# A minibinder against Cmr5, mutation by mutation

A phenylalanine sits on the helical surface of the target, its ring surrounded by side chains from two helices of the starting binder. The target is the CRISPR type III-B/RAMP module-associated protein Cmr5 from Calorimonas adulescens, and the binder is a 65-residue minibinder.

Target sequence: MERMMQMSKVINNVDCYVAKAAFNIVSNDKIADNLKNAENIVTKSLGTLQSQGIYACFLYLCSRKKNEKEYAEIVATELVKLMCELDKYLQSDLSPLQTLISTNGEESKSDKVMKCISIAFSNEKNILNNLDEMQFVKDIMEKALIYTRYSIKALNRDKSKSDRTLTEGIQNNE

Starting binder: SLFEDILDNADYDDPVKLFDVADDLVEKGIASATDLINYAKKLKKAGKEDRAIKLYQAAVVIFSN

This is the structural model for those sequences.
Amino acid sequence: MERMMQMSKVINNVDCYVAKAAFNIVSNDKIADNLKNAENIVTKSLGTLQSQGIYACFLYLCSRKKNEKEYAEIVATELVKLMCELDKYLQSDLSPLQTLISTNGEESKSDKVMKCISIAFSNEKNILNNLDEMQFVKDIMEKALIYTRYSIKALNRDKSKSDRTLTEGIQNNE
Amino acid sequence: SLFEDILDNADYDDPVKLFDVADDLVEKGIASATDLINYAKKLKKAGKEDRAIKLYQAAVVIFSN
């Protein structure tokens, strides 16, 4: 019971970080410009994460080209930031990743993300060699992508019809 | 708007009360889950990011059911 209460408290704090990551993706203006493209990228990255793991998910996102590239970079960047916020729950030191992903510069977002992931895999204290920590991070990223996918699907369904319905339902001088 | 005014007066430090207000707005057809997400985006742009994230979390729970 006490262990269950401790796990619940940790999950609640992490749920806030998950919601923040998903919200940062969904509220990004570039994502809102093409919700169908964003939905496809989030859906495929989630599937890749679930079937092939963390590294494959980031490789998928960072290998997108042309009109998908910017959307995939936003998703990948927010997932790295989420991983960095989990640092306090891990024995790994993710502060170098946090510095790298937060730095503005000439380097592309995909390059920064892949550097972060390379460091996370190759660091002697890396989370991706500890099965419990790897599974924890994978589960949290999965939850963030699930929240994001639901949000984008809802926005896609409502976009063509919601303006007329809401205007009629709450019509006043707003 | 009406739903935005209601949400502005909600208790964002009590997640159950915030959820109840948001859920009631959706149930009565005053707002959609999309309206809640879009208002959370407005809150973020207005510098109220903490409120935005809390509202978004409520919205996700609503349309996940």

That phenylalanine is F23. The site also includes the target's nearby A19, A22 and S27, and a second stretch running from Y147 to D158. The binder meets these with helices 3 and 4. Every structure here is computed, and each outcome reflects how a predictive model rates the interface, not a measurement. Mutations always refer to the binder, and the starting design is the first running best.

## Trial 1: Y56M+Q57M+F63L

On binder helix 4, Y56 lies against the target's A22, F23 and S151, and hydrogen-bonds to S151 and the Y147 backbone. Q57 touches target A19, while F63 rests on Y150 and S151. The combination is predicted to destabilize the complex severely. No reliable binding arrangement emerges. Losing the central ring at 56 is a plausible cause, but this trial cannot separate the mutations.

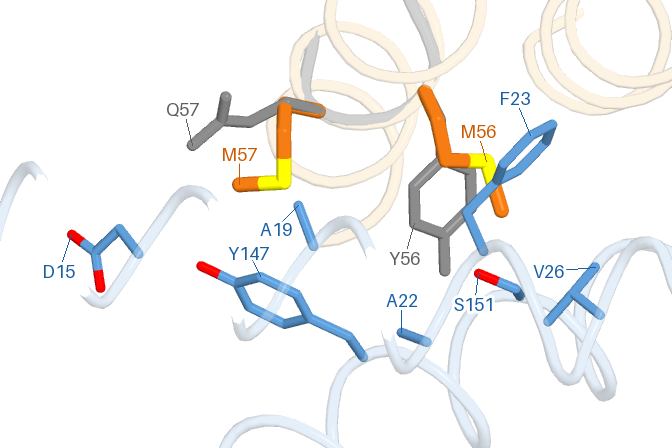
Y56M and Q57M laid onto the earlier pose, with old side chains gray, new ones orange and target residues, including A19, F23 and S151, blue. Each close-up shows one of several predicted models, with close polar atoms joined by dashes; the text counts only contacts that most of the models share.

## Trial 2: A40R

The methyl group of A40, on binder helix 3, sits against target F23. Arginine here is strongly disfavored by the calculation, which cannot place the binder with confidence. A long, charged side chain probably has no room beside the ring.

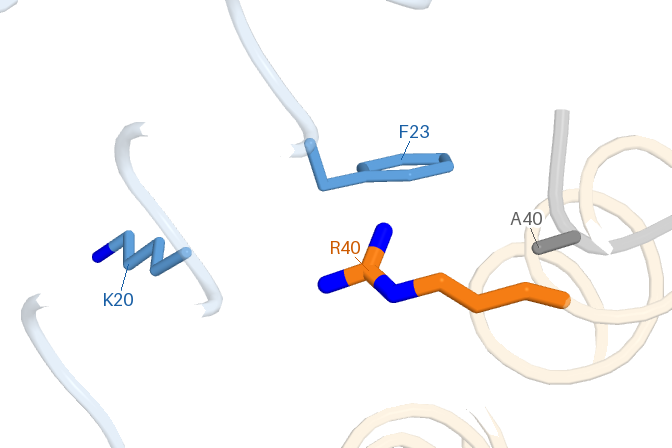
A40R with the target's K20 and F23.

## Trial 3: V16D

Binder V16, on helix 2, has no consistent contact with the target. The variant is predicted to bind more tightly and becomes the running best. The aspartate makes no lasting contact either, so the interface offers no direct explanation. Aspartate often suits the beginning of a helix, and the benefit may lie in the binder's own fold.

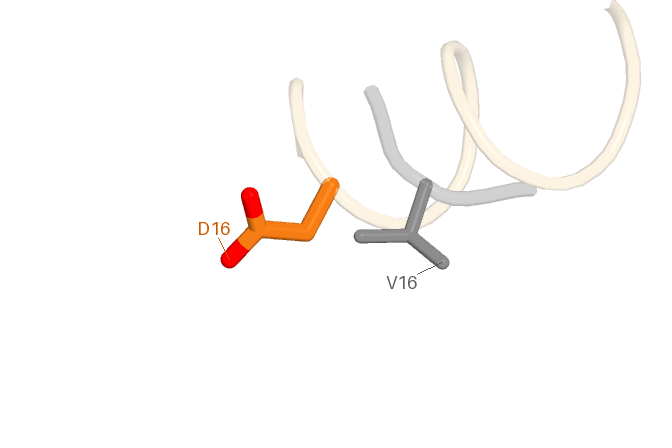
V16D, with no target residue close enough to be drawn.

## Trial 4: Y56E

In the running best, Y56 covers the target's A19, A22, F23 and S151 and hydrogen-bonds to S151. Glutamate is predicted to destabilize the complex. It keeps a bond to S151 and still touches F23, but loses both alanines. Elsewhere, binder K44 loses its bond to target S27, while binder S32 and A33 gain bonds to target D158. A charged group seems a poor substitute for a ring on this largely nonpolar patch.

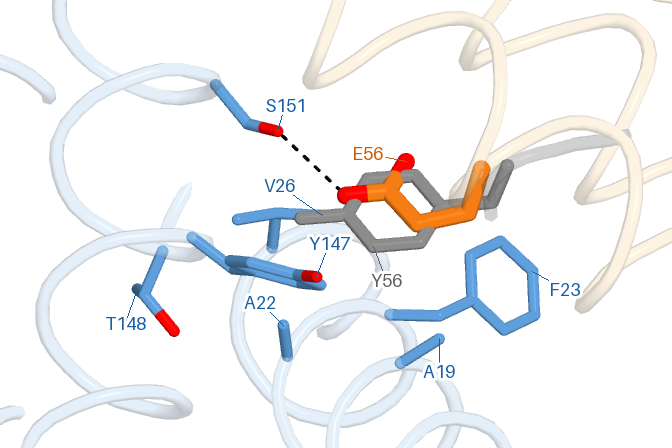
Y56E with target residues including A19, A22, F23 and S151.

## Trial 5: F19Y+Y56F+F63L

Binder F19, on helix 2, makes no sustained contact with the target. Y56 occupies the patch beside target F23, and F63 now lies on the target's Y150 and A154. The calculation favors this combination, and all three mutations are carried forward.

Y19 stays out of the interface, and L63 keeps the same partners. F56 meets the target's A22, F23, V26 and S151, giving up A19 and the hydrogen bond. A purely nonpolar ring may suit this patch, though no single mutation can take the credit. F63L also appeared in trial 1, which points suspicion there toward the methionines.

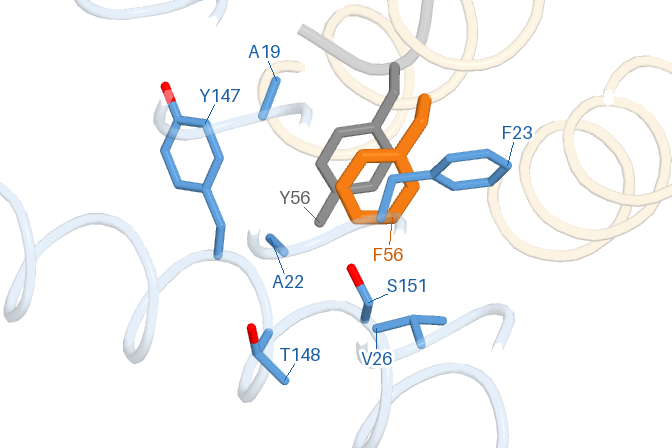
Y56F with target residues including A22, F23, V26 and S151.

## Trial 6: I37P

I37, on binder helix 3, nestles against the target's S151 and L155. With proline, the design is predicted to bind far more weakly. The pose shifts, position 37 no longer holds on to the target, and L63 loses target A154. Proline lacks isoleucine's reach and cannot donate a backbone hydrogen bond, so it probably both removes packing and disturbs the helix.

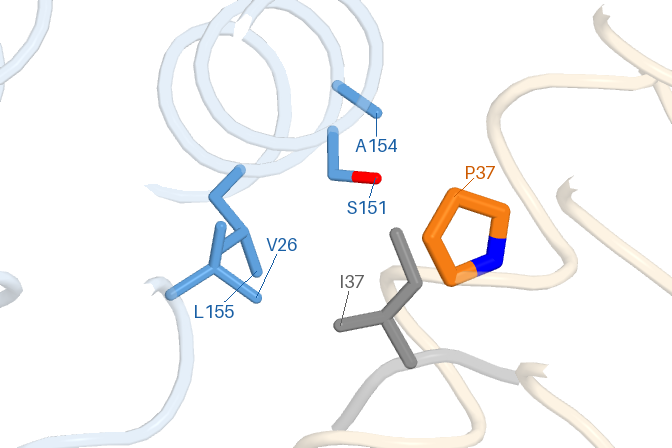
I37P with the target's V26, S151, A154 and L155.

## Trial 7: I53L

I53, on binder helix 4, touches the target's A19, K20 and F23. Moving its branch point to make leucine is disfavored by the calculation. Leucine reaches the same residues, so the contacts do not explain the result. A subtle difference in fit is one possibility.

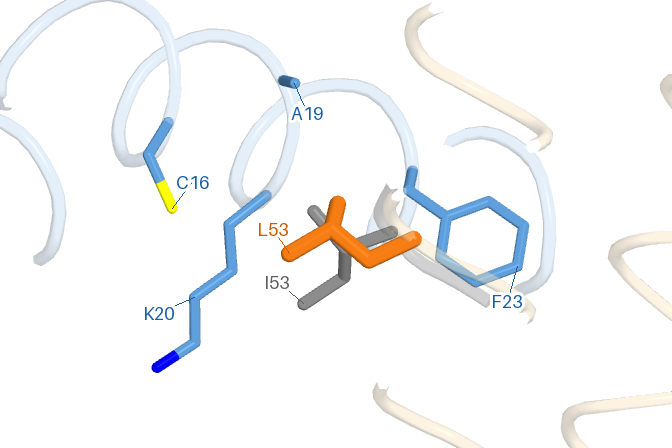
I53L with the target's C16, A19, K20 and F23.

## Trial 8: K41G+K44R+I53V

On binder helix 3, K41 lies along the target's V26 and S27, while K44 leans on F23 and hydrogen-bonds to S27. I53 spans target A19, K20 and F23. Together, these mutations are predicted to destabilize the complex.

The pose moves, and R44 keeps the lysine's contacts while adding a bond to target N24. However, G41 only grazes F23, V53 retains just K20, and I37 loses target L155. Lost packing, perhaps with a glycine-loosened helix, may outweigh the new bond, but the individual effects are unknown.

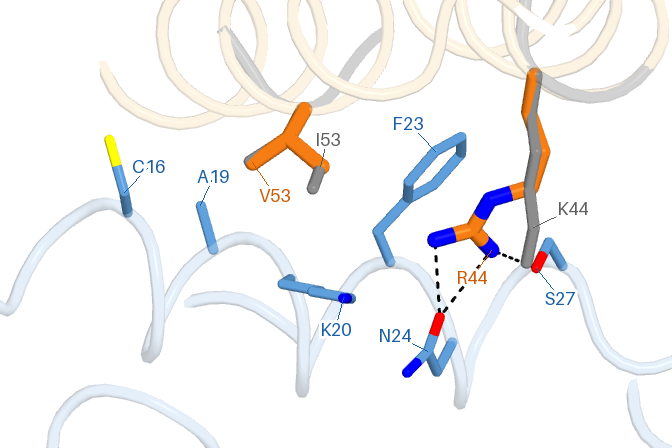
I53V and K44R, with the old binder laid onto the new pose, beside target residues including K20, F23, N24 and S27.

## Trial 9: T34H

T34, early in binder helix 3, rests against the target's L155 and D158. Weaker binding is predicted for the histidine variant. H34 keeps both partners and adds a hydrogen bond to D158, so the contacts alone do not account for the decline. An exposed bond competes with water and may be worth too little to offset fitting a bulkier ring.

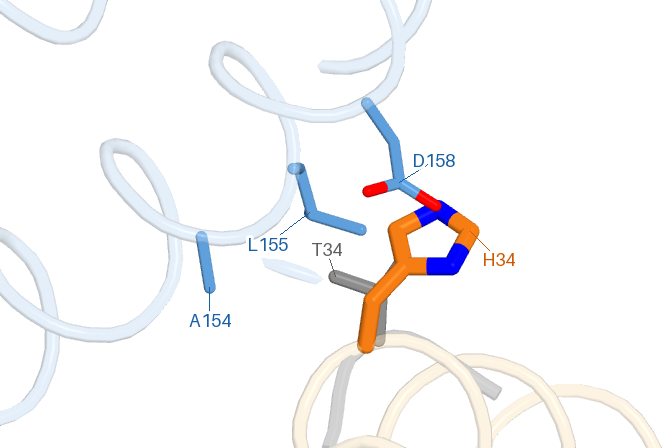
T34H with the target's A154, L155 and D158.

## Trial 10: F3M

F3, on binder helix 1, has no regular partner on the target. Methionine is predicted to stabilize the complex, and F3M joins the running best. M3 likewise forms no persistent contact. Any benefit is presumably indirect, perhaps through the packing of the binder's own helices.

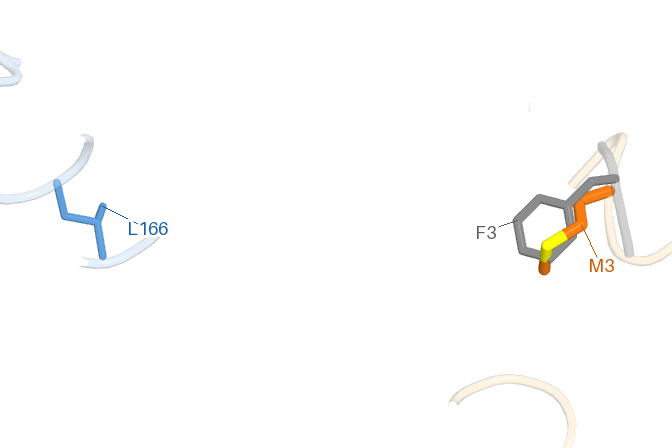
F3M with the target's L166.

## Trial 11: N38L

N38, on binder helix 3, only brushes target L155. Leucine leaves predicted binding essentially unchanged, so the running best keeps asparagine. L38 does settle against L155, and T34 gains a bond to the target's A154 backbone, but K41 loses target V26. These small gains and losses at the rim may cancel.

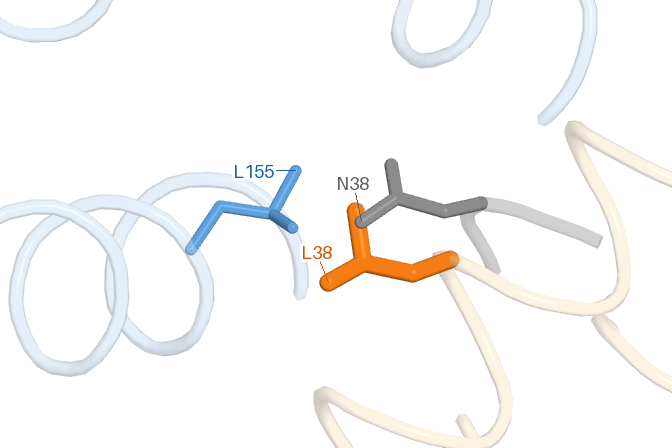
N38L with the target's L155.

## Trial 12: N38Y

The same asparagine, at the fringe of target L155, now becomes tyrosine. This mutation is disfavored by the calculation. Y38 reaches the target's R164 and E168 and hydrogen-bonds to R164, while the pose shifts and K41 loses target V26. The new partners lie in a polar stretch near the target's C-terminus, and engaging them may draw the binder away from a better fit.

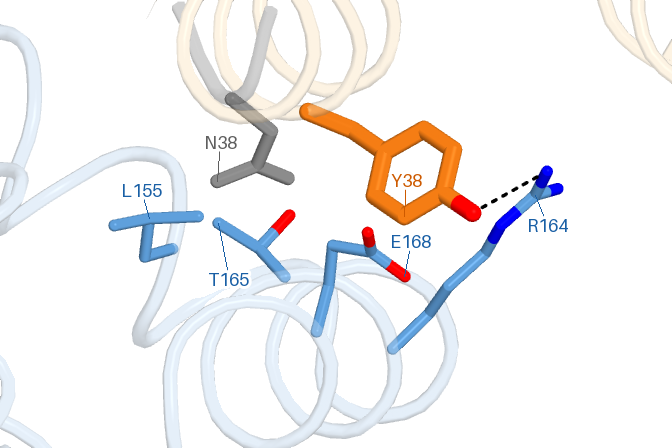
N38Y with the target's L155, R164, T165 and E168.

## Trial 13: D24N

Binder D24, on helix 2, does not consistently touch the target. The calculation is about indifferent to removing its charge, and the aspartate stays. The asparagine also remains outside the interface, which fits the neutral result, although I53 picks up contact with target F23.

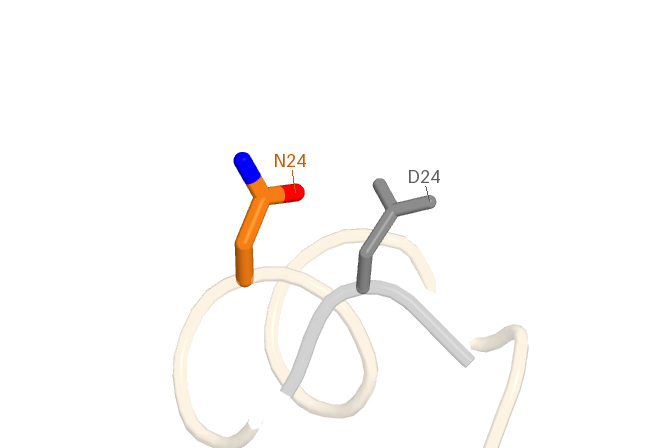
D24N, with no target residue near enough to be drawn.

## Trial 14: A40I

Binder A40, still against target F23, is replaced by a larger hydrophobic residue. A large destabilization of the complex is predicted. I40 touches F23, but I53 loses target A19, F56 loses V26, and T34 loses A154, despite new bonds from the binder to D158. Since arginine also fared badly, size is the likely problem: extra bulk here may prop the surfaces apart.

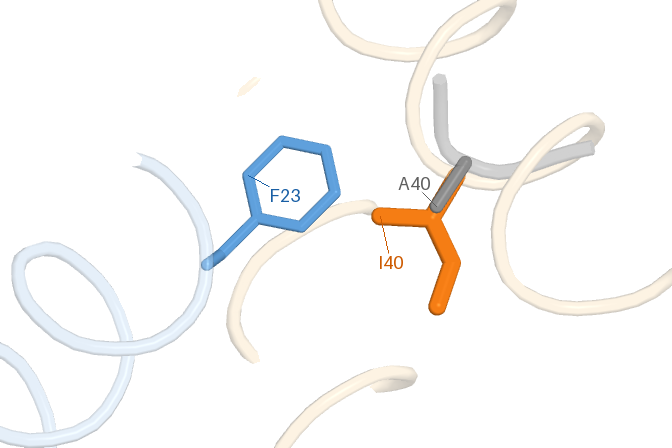
A40I with the target's F23.

## Trial 15: F56M

The ring of binder F56 sits among the target's A22, F23, V26 and S151. The methionine variant is predicted to bind much more weakly, and no dependable pose is found. This time methionine at 56 is tested alone, supporting the suspicion from trial 1. Taken with Y56E, it suggests that this patch needs a broad, rigid ring, and that hydrophobicity alone is not enough.

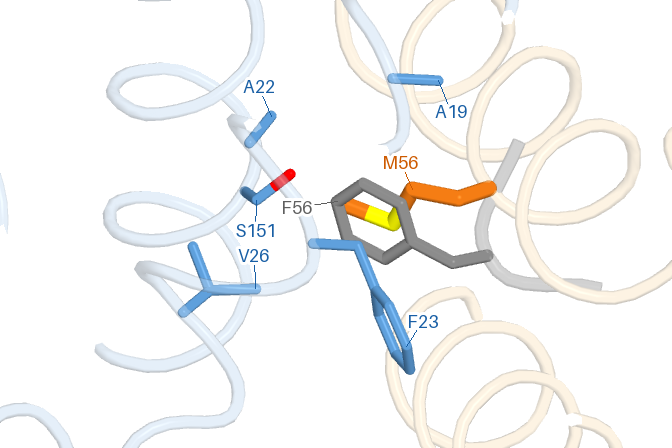
F56M with the target's A19, A22, F23, V26 and S151.

## Trial 16: L63Y

L63, near the end of binder helix 4, lies on the target's Y150 and A154. Tyrosine is predicted to destabilize the complex. Y63 keeps both partners and adds packing and a hydrogen bond with target R157, while K41 loses target V26. Reaching an exposed arginine may gain little while slightly unsettling the rest of the interface.

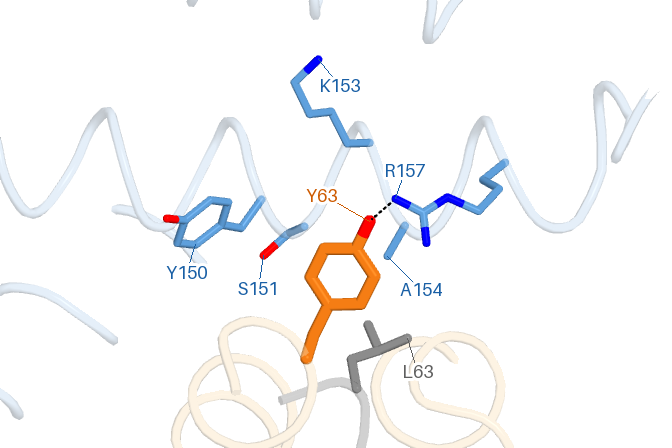
L63Y with target residues including Y150, A154 and R157.

## The final design

The overall best comes from trial 10 and carries F3M+V16D+F19Y+Y56F+F63L. It has a confidently modelled interface and is predicted to bind far more tightly than the starting design.

Final binder: SLMEDILDNADYDDPDKLYDVADDLVEKGIASATDLINYAKKLKKAGKEDRAIKLFQAAVVILSN

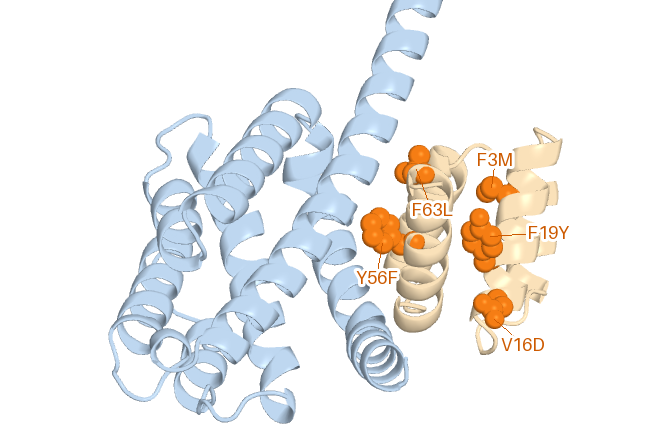
The final complex, with the target pale blue, the binder pale orange and side chains that differ from the start as orange spheres.

## What this target wants from a binder

The predictions favor a close, mostly nonpolar fit around target F23. Binder position 56 needs an aromatic ring, with phenylalanine in the best design, and position 40 needs to stay as small as alanine. Isoleucine is preferred at 53, against target A19 and K20. A52 and K44 complete the surroundings of F23, with K44 bonding to target S27 and K41 lying along V26 and S27, though these were not tested individually.

On the target's second stretch, the calculation favors keeping the binder's I37 against S151 and L155, a compact T34 beside D158, and a nonpolar residue such as L63 on Y150 and A154. Binder V60 and S64, which touch target Y147 and Y150, remain untested. Away from the interface, aspartate at 16 and methionine at 3 are favored for reasons the contacts do not reveal.

The predictions argue against bulk at 40, flexible or charged replacements at 56, and proline at 37. They also discourage larger polar rings at 34, 38 and 63, where new hydrogen bonds to the target's charged rim come with weaker predicted binding.